# Side-chain changes in a nanobody against Methylococcus UPF0250 protein GNH96_02860

The target was the UPF0250 protein GNH96_02860 from Methylococcus, or possibly one domain of it.

Target sequence: MSLDELLDFPCEFPIKVFGSAEGGFAASVEAAVRLAAPELEEVSVTVRASGGGRFVAVTVTITASSQAQIEAIYGRIGTLPGVLMVL

Starting nanobody, numbered sequentially rather than by an antibody scheme: QVQLAETGGGLVQPGGARTLSCAASESLLNLALVGWYRQAPGKPRELVAEIRRNGRIVYGDSLKGRFTISRDNAANTVNLQMNNLAPEDTALYYCNALGFEDDDLIQYWGQGTQVTVSS

In silico complex, binder last:
């Protein structure tokens, strides 16, 4: 079942990215999101420690407009150095 | 709850080799990463090597290519091949894993296995 069948767009869509606790990771995630979906206006970013402080969980919440937009964002995030998991 | 069990420690002559093995109580494919740390007397615990779920390997900075980590998903084990061992490699070696629970990464540790390189 595709996301188009499960979601009514536009909708709030949280994307959680686990990655290196080194400085700048959250900014890199936000940049990847904006590059993948330049039409986005607001992007909410929260960060918390994870994995015993070795990693961070970055939650980027967007107003998603389509399944294709979400897929483009996940694809770009997946190429970032320091990414452990994208949910 | 992930349980980790290390084997393969012991006394080794300088220049020798040894393989450590870590058995996990659940599939390695369900873990974000599995790897090895070590702690020498009087020193902080340091990363030796880890394999991430996608197969990416990270080695600790001080190993100079002497150690190789590998994963056997069928046997559910992670192995550390150590070559050209020296007295500075004497340490307690721990298996480490990150698992997912409730949208977070949870750290698990084995009890450790001692590797002692004679001086």
């Amino acid at each position: 079942m595709s996301l188009d069948e499960l979601l009514d767009f536009p909708c709030e869509f949280p994307i959680k990215v686990f990655g290196s606790a080194e400085g700048g990771f959250a900014a890199s995630v936000e940049a990847a999101v904006r590059l993948a979906a330049p039409e986005l206006e607001e992007v909410s970013v929260t960060v918390r420690a994870s994995g015993g402080g070795r990693f961070v969980a970055v939650t980027v919440t967007i107003t998603a407009s389509s399944q294709a937009q979400i897929e483009a964002i996940y694809g770009r995030i997946g190429t970032l150095p320091g990414v452990l998991m994208v949910l | 709850q992930v349980q980790l069990a290390e084997t393969g420690g012991g006394l080794v002559q300088p220049g020798g080799a040894r393989t450590l093995s870590c058995a996990a109580s659940e599939s390695l494919l369900n873990l974000a990463l599995v790897g090895w740390y070590r702690q020498a007397p009087g020193k902080p615990r340091e990363l030796v090597a880890e394999i991430r779920r996608n197969g990416r390997i990270v080695y600790g900075d001080s190993l100079k290519g002497r150690f190789t980590i590998s994963r056997d998903n069928a046997a559910n084990t992670v192995n550390l091949q150590m070559n050209n061992l020296a007295p500075e490699d004497t340490a307690l070696y721990y298996c480490n894993a990150l698992g997912f629970e409730d949208d977070d990464l949870i750290q698990y540790w084995g009890q450790g296995t001692q590797v002692t390189v004679s001086s």

Every structure and effect described here was computed, not measured.

## 1. L98Y

Binding was predicted for L98Y in the binder's CDR3, and the change helped. Leucine had rested against target G51 and F55. Tyrosine kept both contacts and also reached target R54. An aromatic ring offers a broad face for an arginine to lie against, which probably explained the gain. Y98 was carried forward.

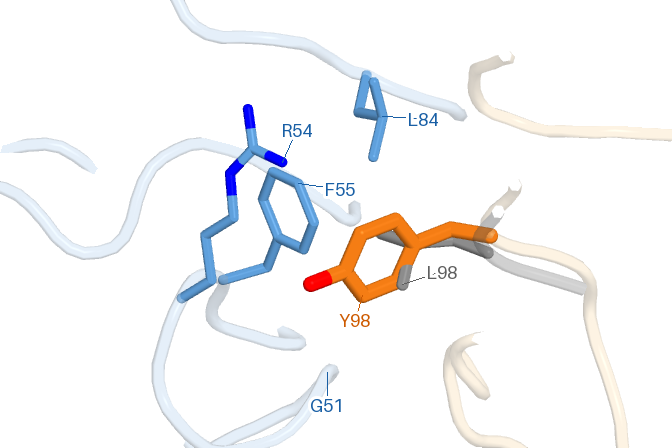
L98Y beside target G51, R54, F55 and L84, with the old side chain gray, the new one orange and target residues blue. In every panel, a dashed line is a polar contact in that particular model; some don't hold up in repeat predictions, and the text doesn't count them.

## 2. L33D and L105P

Modeling suggested that, with L33D in CDR1 and L105P in CDR3, the binder lost a great deal of affinity. Both leucines had touched target F55. L105 had also packed against target F18 and made backbone hydrogen bonds with target S50 and G51.

The variant could not be placed reliably on the target and was dropped. Proline lacks a backbone NH, and aspartate brings charge to a nonpolar contact, so either could have been responsible.

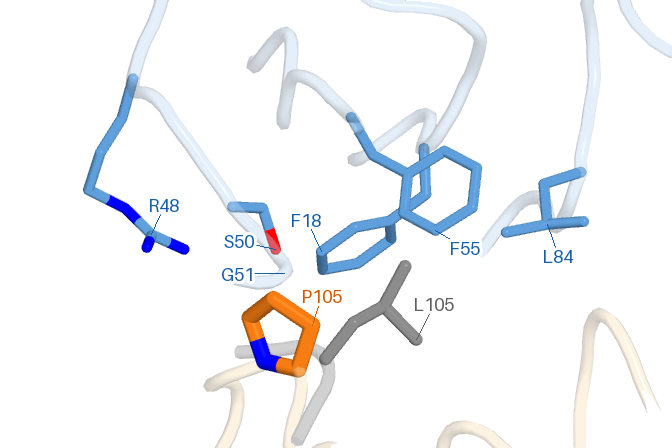
L105P laid onto the earlier design's pose, near target F18, S50, G51 and F55.

## 3. R53E

Following R53E in CDR2, predicted binding was reduced. The arginine had lain against target M85, whereas the glutamate variant had no dependable bound position. Arginine's long aliphatic stem can pack against methionine, and a shorter side chain ending in a carboxylate plausibly suited that greasy neighbor less. The change was not kept.

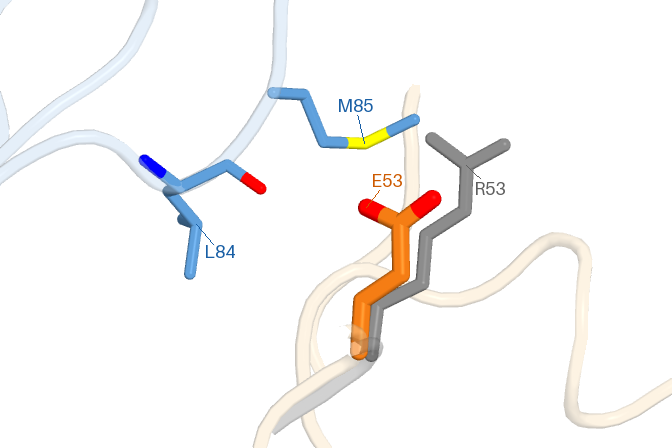
R53E superimposed on the earlier design's pose, beside target L84 and M85.

## 4. D103S

The D103S variant, altered in CDR3, was built from the best design so far and was predicted to be the weaker binder. D103 had formed salt bridges with target K16 and R48, packed against K16 and made a backbone hydrogen bond to R48. Serine cannot replace that charge pairing, which was the likely cost, although the variant's own placement was uncertain. D103 stayed.

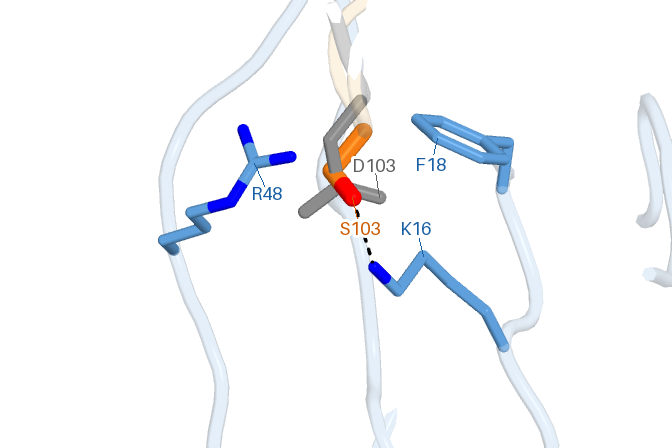
D103S with target K16, F18 and R48.

## 5. Y98M and D104G

With the best design so far as the reference, the CDR3 pair Y98M and D104G was computed to be far worse. Y98 had covered target G51, R54 and F55. D104 had made a salt bridge with target R48 and hydrogen bonds to target S50 and the G51 backbone.

No trustworthy complex emerged, and both changes were discarded. Losing the ring, losing the carboxylate or loosening the loop with glycine could each have contributed.

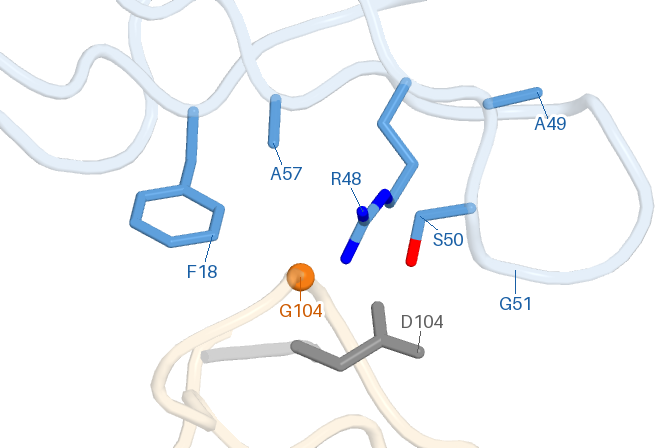
D104G near target R48, A49, S50 and G51.

## 6. A32L and N54L

The predicted affinity of the variant with A32L in CDR1 and N54L in CDR2 came out far behind that of the best design so far. Binder A32 had nestled against target L84 and M85, while binder N54 had only grazed target V83.

Leucine may have been too bulky where a methyl group had fitted, or the loss of asparagine's polar amide may have mattered. With two changes and no reliable geometry, the cause stayed open. Neither was kept.

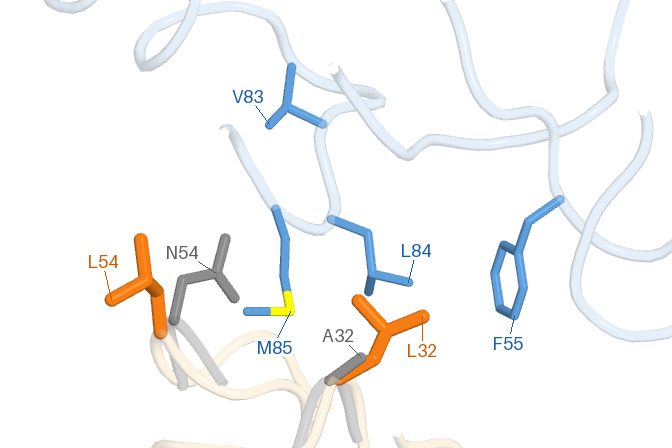
A32L and N54L overlaid on the earlier design's pose, with target F55, V83, L84 and M85.

## 7. N54I and Y98D

Binding was modeled for N54I with Y98D, and the pair hurt it badly. Binder N54 had made just a glancing contact with target V83, whereas Y98 had packed on three target residues.

Aspartate might look like a partner for target R54, but it is short and offers little surface to target G51 and F55. That made Y98D the likelier culprit, although it was not tested alone and the variant had no convincing placement. Both changes were dropped.

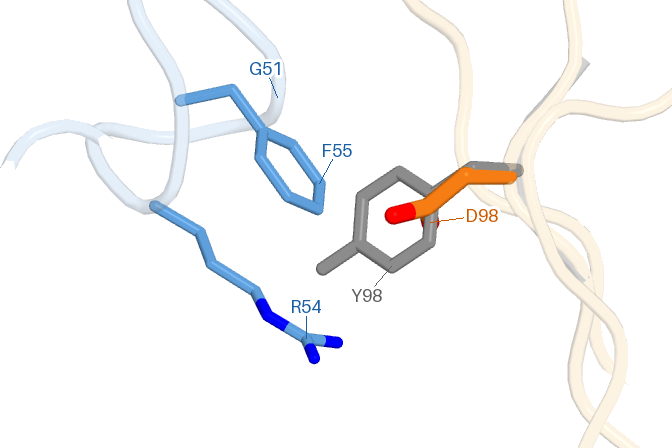
Y98D placed on the earlier design's pose, beside target G51, R54 and F55.

## 8. F100L

Modeling suggested that, upon F100L in CDR3, the binder gained affinity. Phenylalanine had contacted target F18, M85 and L87, while leucine packed only against F18, so the contacts alone did not explain the gain. Perhaps a compact, branched side chain sat more comfortably on these hydrophobic strand residues. L100 joined Y98 in the best design so far.

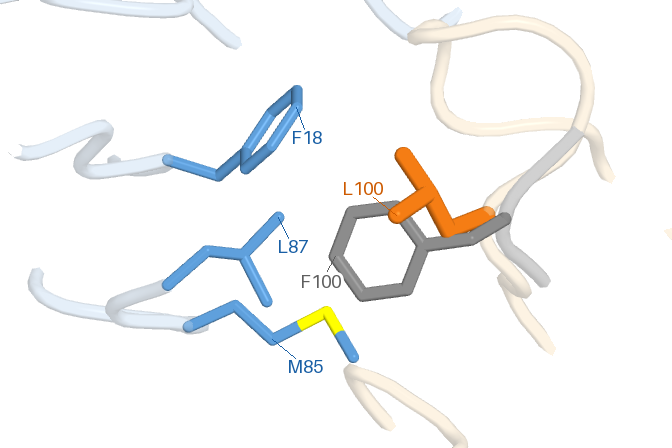
F100L with target F18, M85 and L87.

## 9. Y98V and D103G

Following Y98V and D103G, computed binding was reduced. Valine still touched target F55 but no longer reached G51 or R54. Glycine made a backbone hydrogen bond to target K16, but the salt bridges to K16 and R48 were gone.

Elsewhere, binder N96 gained a hydrogen bond to target R54, binder Q107 gained one to the target G51 backbone, and L100 reached target M85. These apparently could not make up for the lost packing and charge pairing, and the variant was set aside.

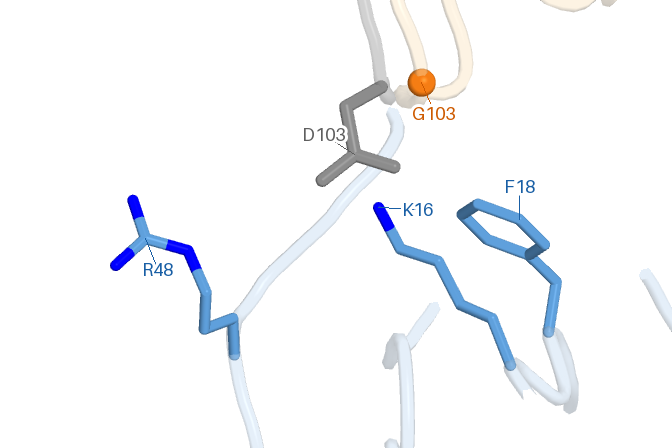
D103G with target K16, F18 and R48.

## 10. I106V

Built from the best design so far, the I106V variant was predicted to bind neither more strongly nor more weakly. This CDR3 position made no persistent target contact with either side chain, so removing one carbon presumably left the interface alone. I106 was retained.

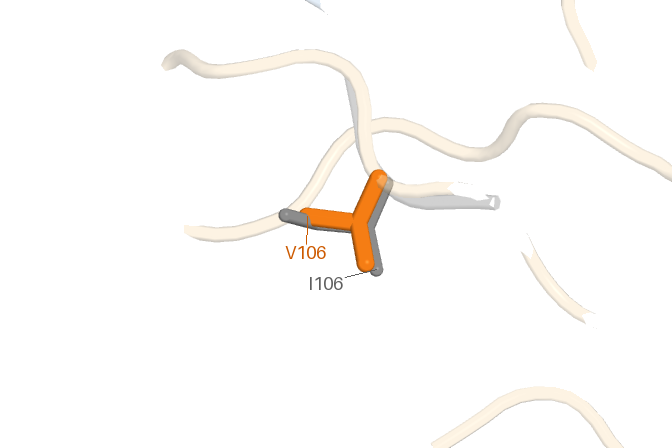
I106V, with no target residue close enough to be drawn.

## 11. R52K and G99F

Compared with the best design so far, R52K in CDR2 plus G99F in CDR3 was predicted to be better. Lysine packed against target L84 as arginine had, and position 99 had no lasting target contact before or after. Binder L100 gained packing on target M85.

Replacing glycine may have steadied CDR3, or lysine may have fitted better beside L84, but the credit could not be assigned to either. Both were carried forward.

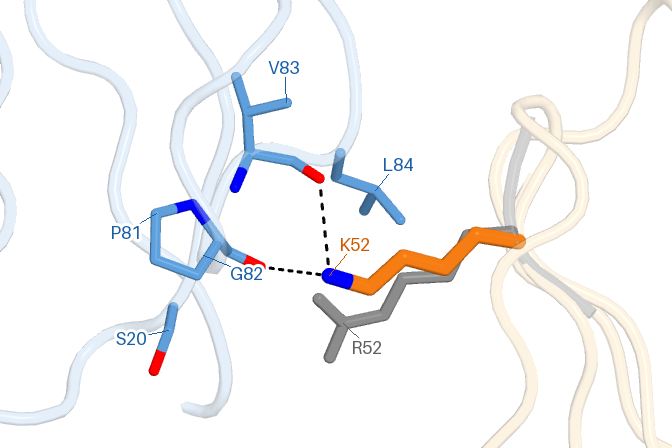
R52K near target P81, G82, V83 and L84.

## 12. L100M

The modeled affinity of the L100M variant came out behind that of the best design so far. In that design, leucine touched target F18, M85 and L87. Methionine kept the first two and lost L87. It is also more flexible and lacks leucine's branch, so shape seemed to matter here as well as hydrophobicity. L100 stayed.

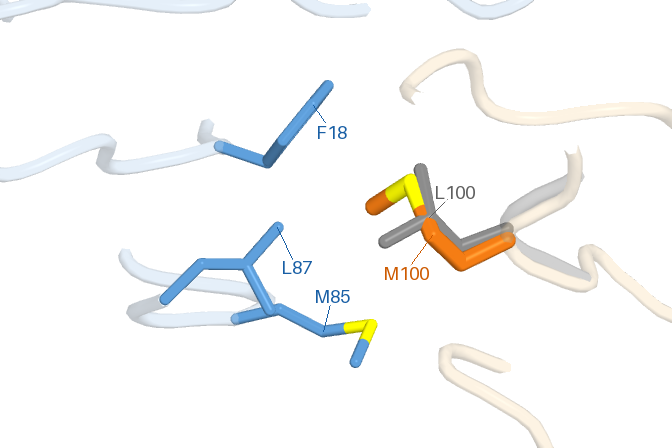
L100M beside target F18, M85 and L87.

## 13. R56W and L100K

Binding was computed for R56W in CDR2 together with L100K, and the pair hurt it severely. Binder R56 had brushed target P81, while tryptophan found no stable contact. Lysine still lay against target F18, M85 and L87. Target M85 also gained a contact with binder R53 and lost one with A32.

Placing a charge against three nonpolar residues was probably costly even with the contacts preserved, though tryptophan may have shared the blame. Neither change was kept.

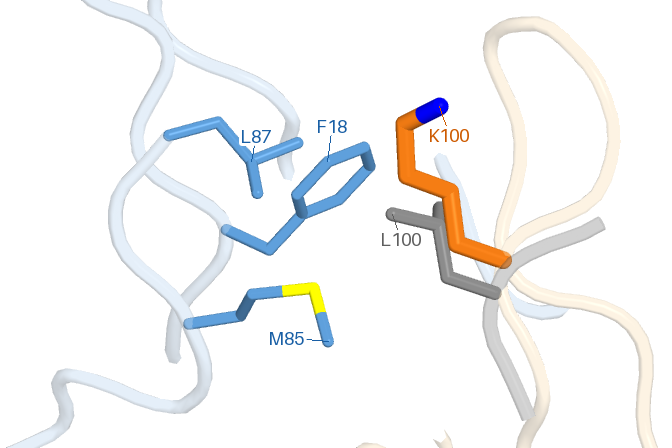
L100K with target F18, M85 and L87.

## 14. L33I and Y98Q

Modeling suggested that, upon L33I and Y98Q, the binder lost much of its affinity. L33 had lightly touched target R54, F55 and L84, next to where Y98 covered G51, R54 and F55.

The variant's position on the target was unresolved, and it was discarded. Glutamine lacks tyrosine's broad ring, in line with the earlier losses when Y98 was replaced, but isoleucine's branching near the backbone could also have disturbed CDR1.

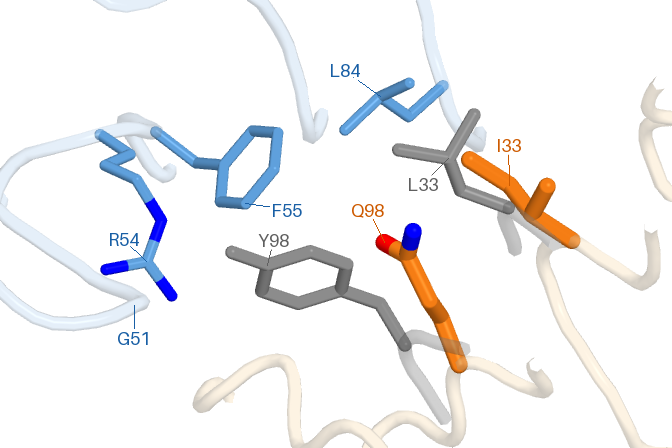
Y98Q and L33I with target G51, R54, F55 and L84.

## 15. A32R and K52H

Following A32R and K52H, predicted binding was sharply reduced. Binder A32 and K52 had both packed against target L84. Afterward, arginine contacted only target M85, histidine scarcely reached L84, and binder Y98 lost its contact with target R54.

The pair seemed to have loosened the hold on L84, perhaps because the large arginine shifted the binder or the shorter histidine could not reach. A32 and K52 were retained.

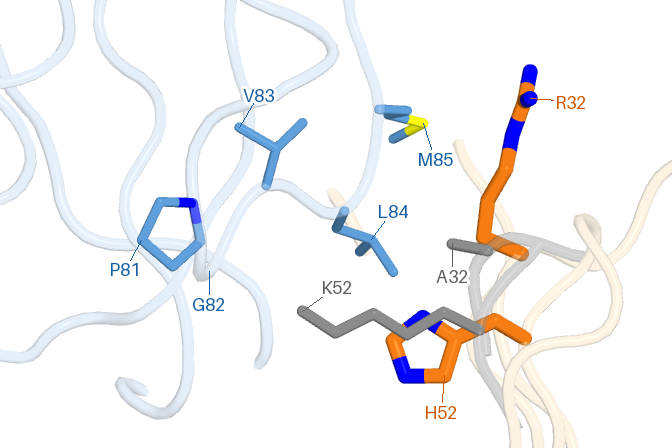
A32R and K52H near target V83, L84 and M85.

## 16. L28V

The L28V variant, made from the best design so far, was expected to be neither the stronger nor the weaker binder. Neither leucine nor valine at this CDR1 position engaged the target consistently, which probably explained why the swap made little difference. L28 stayed.

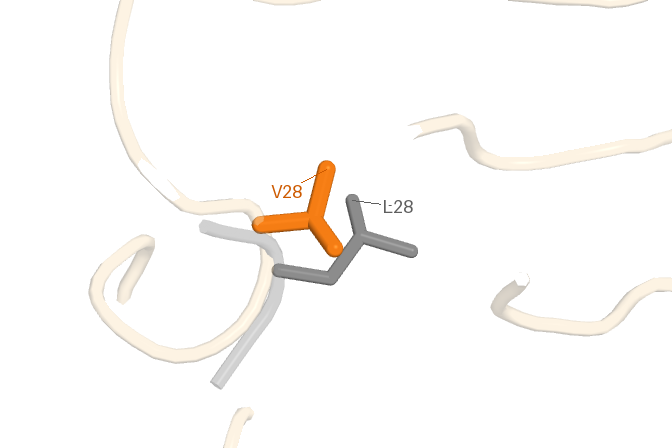
L28V, with no target residue within drawing distance.

## 17. R53I and V58T

Against the best design so far, the CDR2 pair R53I and V58T was computed to be better. Arginine had by now only skimmed target M85, and isoleucine lightly touched both L84 and M85. Position 58 had no regular target contact in either form. Binder N54 gained a hydrogen bond to the backbone of target V83, while L100 lost its packing on M85.

A nonpolar residue at 53 may have helped CDR2 settle against this hydrophobic stretch, which would also fit the R53E result. Its effect was not separated from that of V58T, and both were carried forward.

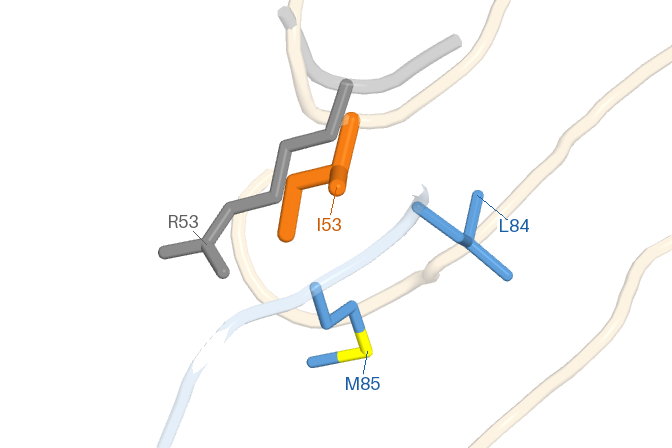
R53I beside target L84 and M85.

## 18. I106V and Q107S

The predicted affinity of the variant with I106V and Q107S came out about even with that of the best design so far. Neither CDR3 position held a sustained target contact before or after, so there was apparently little to gain or lose. The changes were not adopted.

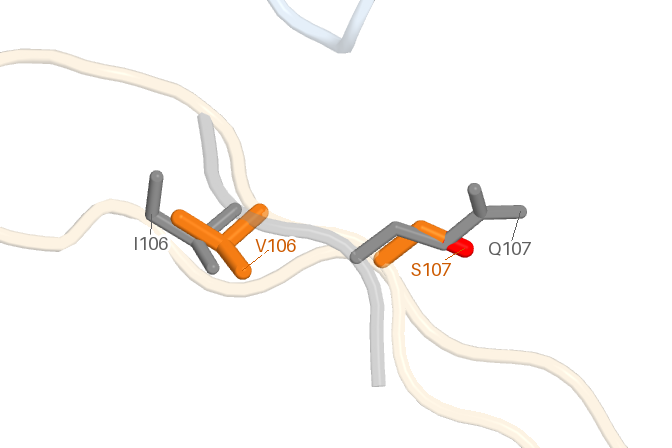
I106V and Q107S, with no target residue near enough to show.

## The resulting design and what the predictions favor

The best design overall was variant 17, carrying R52K, R53I, V58T, L98Y, G99F and F100L. It was predicted to bind far better than the starting nanobody, and its interface was modeled with confidence.

Final sequence: QVQLAETGGGLVQPGGARTLSCAASESLLNLALVGWYRQAPGKPRELVAEIKINGRITYGDSLKGRFTISRDNAANTVNLQMNNLAPEDTALYYCNAYFLEDDDLIQYWGQGTQVTVSS

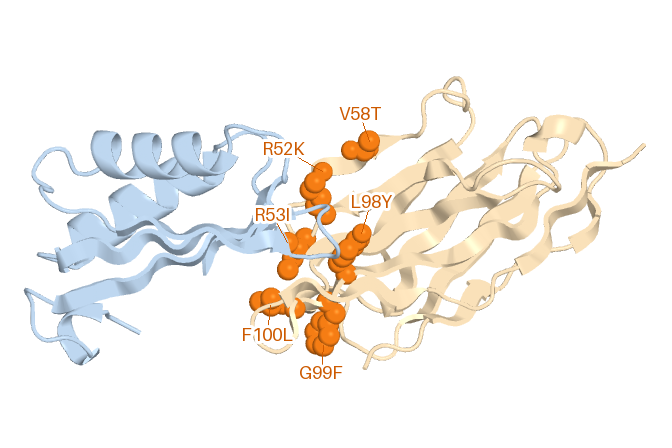
The whole final complex, with the target pale blue, the binder pale orange and side chains that differ from the start as orange spheres.

The predictions favored an interface carried mainly by CDR3. Tyrosine did best at 98, across target G51, R54 and F55, and leucine did best at 100, against target F18. Aspartate at 103 paired with target K16 and R48. D104 and the L105 backbone hydrogen-bonded to target S50 and G51, while the L105 side chain packed on F18 and F55. Positions 104 and 105 were only changed alongside others, so their individual importance was less certain.

Around target L84 and M85, the favored combination was a small A32, the long stem of K52 and a nonpolar I53. Binder N54 and R56 added hydrogen bonds to the target backbone at V83 and L80, respectively. Binder E50, which was never varied, formed a salt bridge with target R54.

The predictions argued against removing the charge at binder position 103, putting glutamate at 53 or using methionine at 100. On the weaker evidence of paired changes, they also disfavored losing the ring at 98, bulk at 32, charge at 33 or 100, glycine at 104 and proline at 105. Conservative changes at 28, 106 and 107 were tolerated but brought no predicted gain.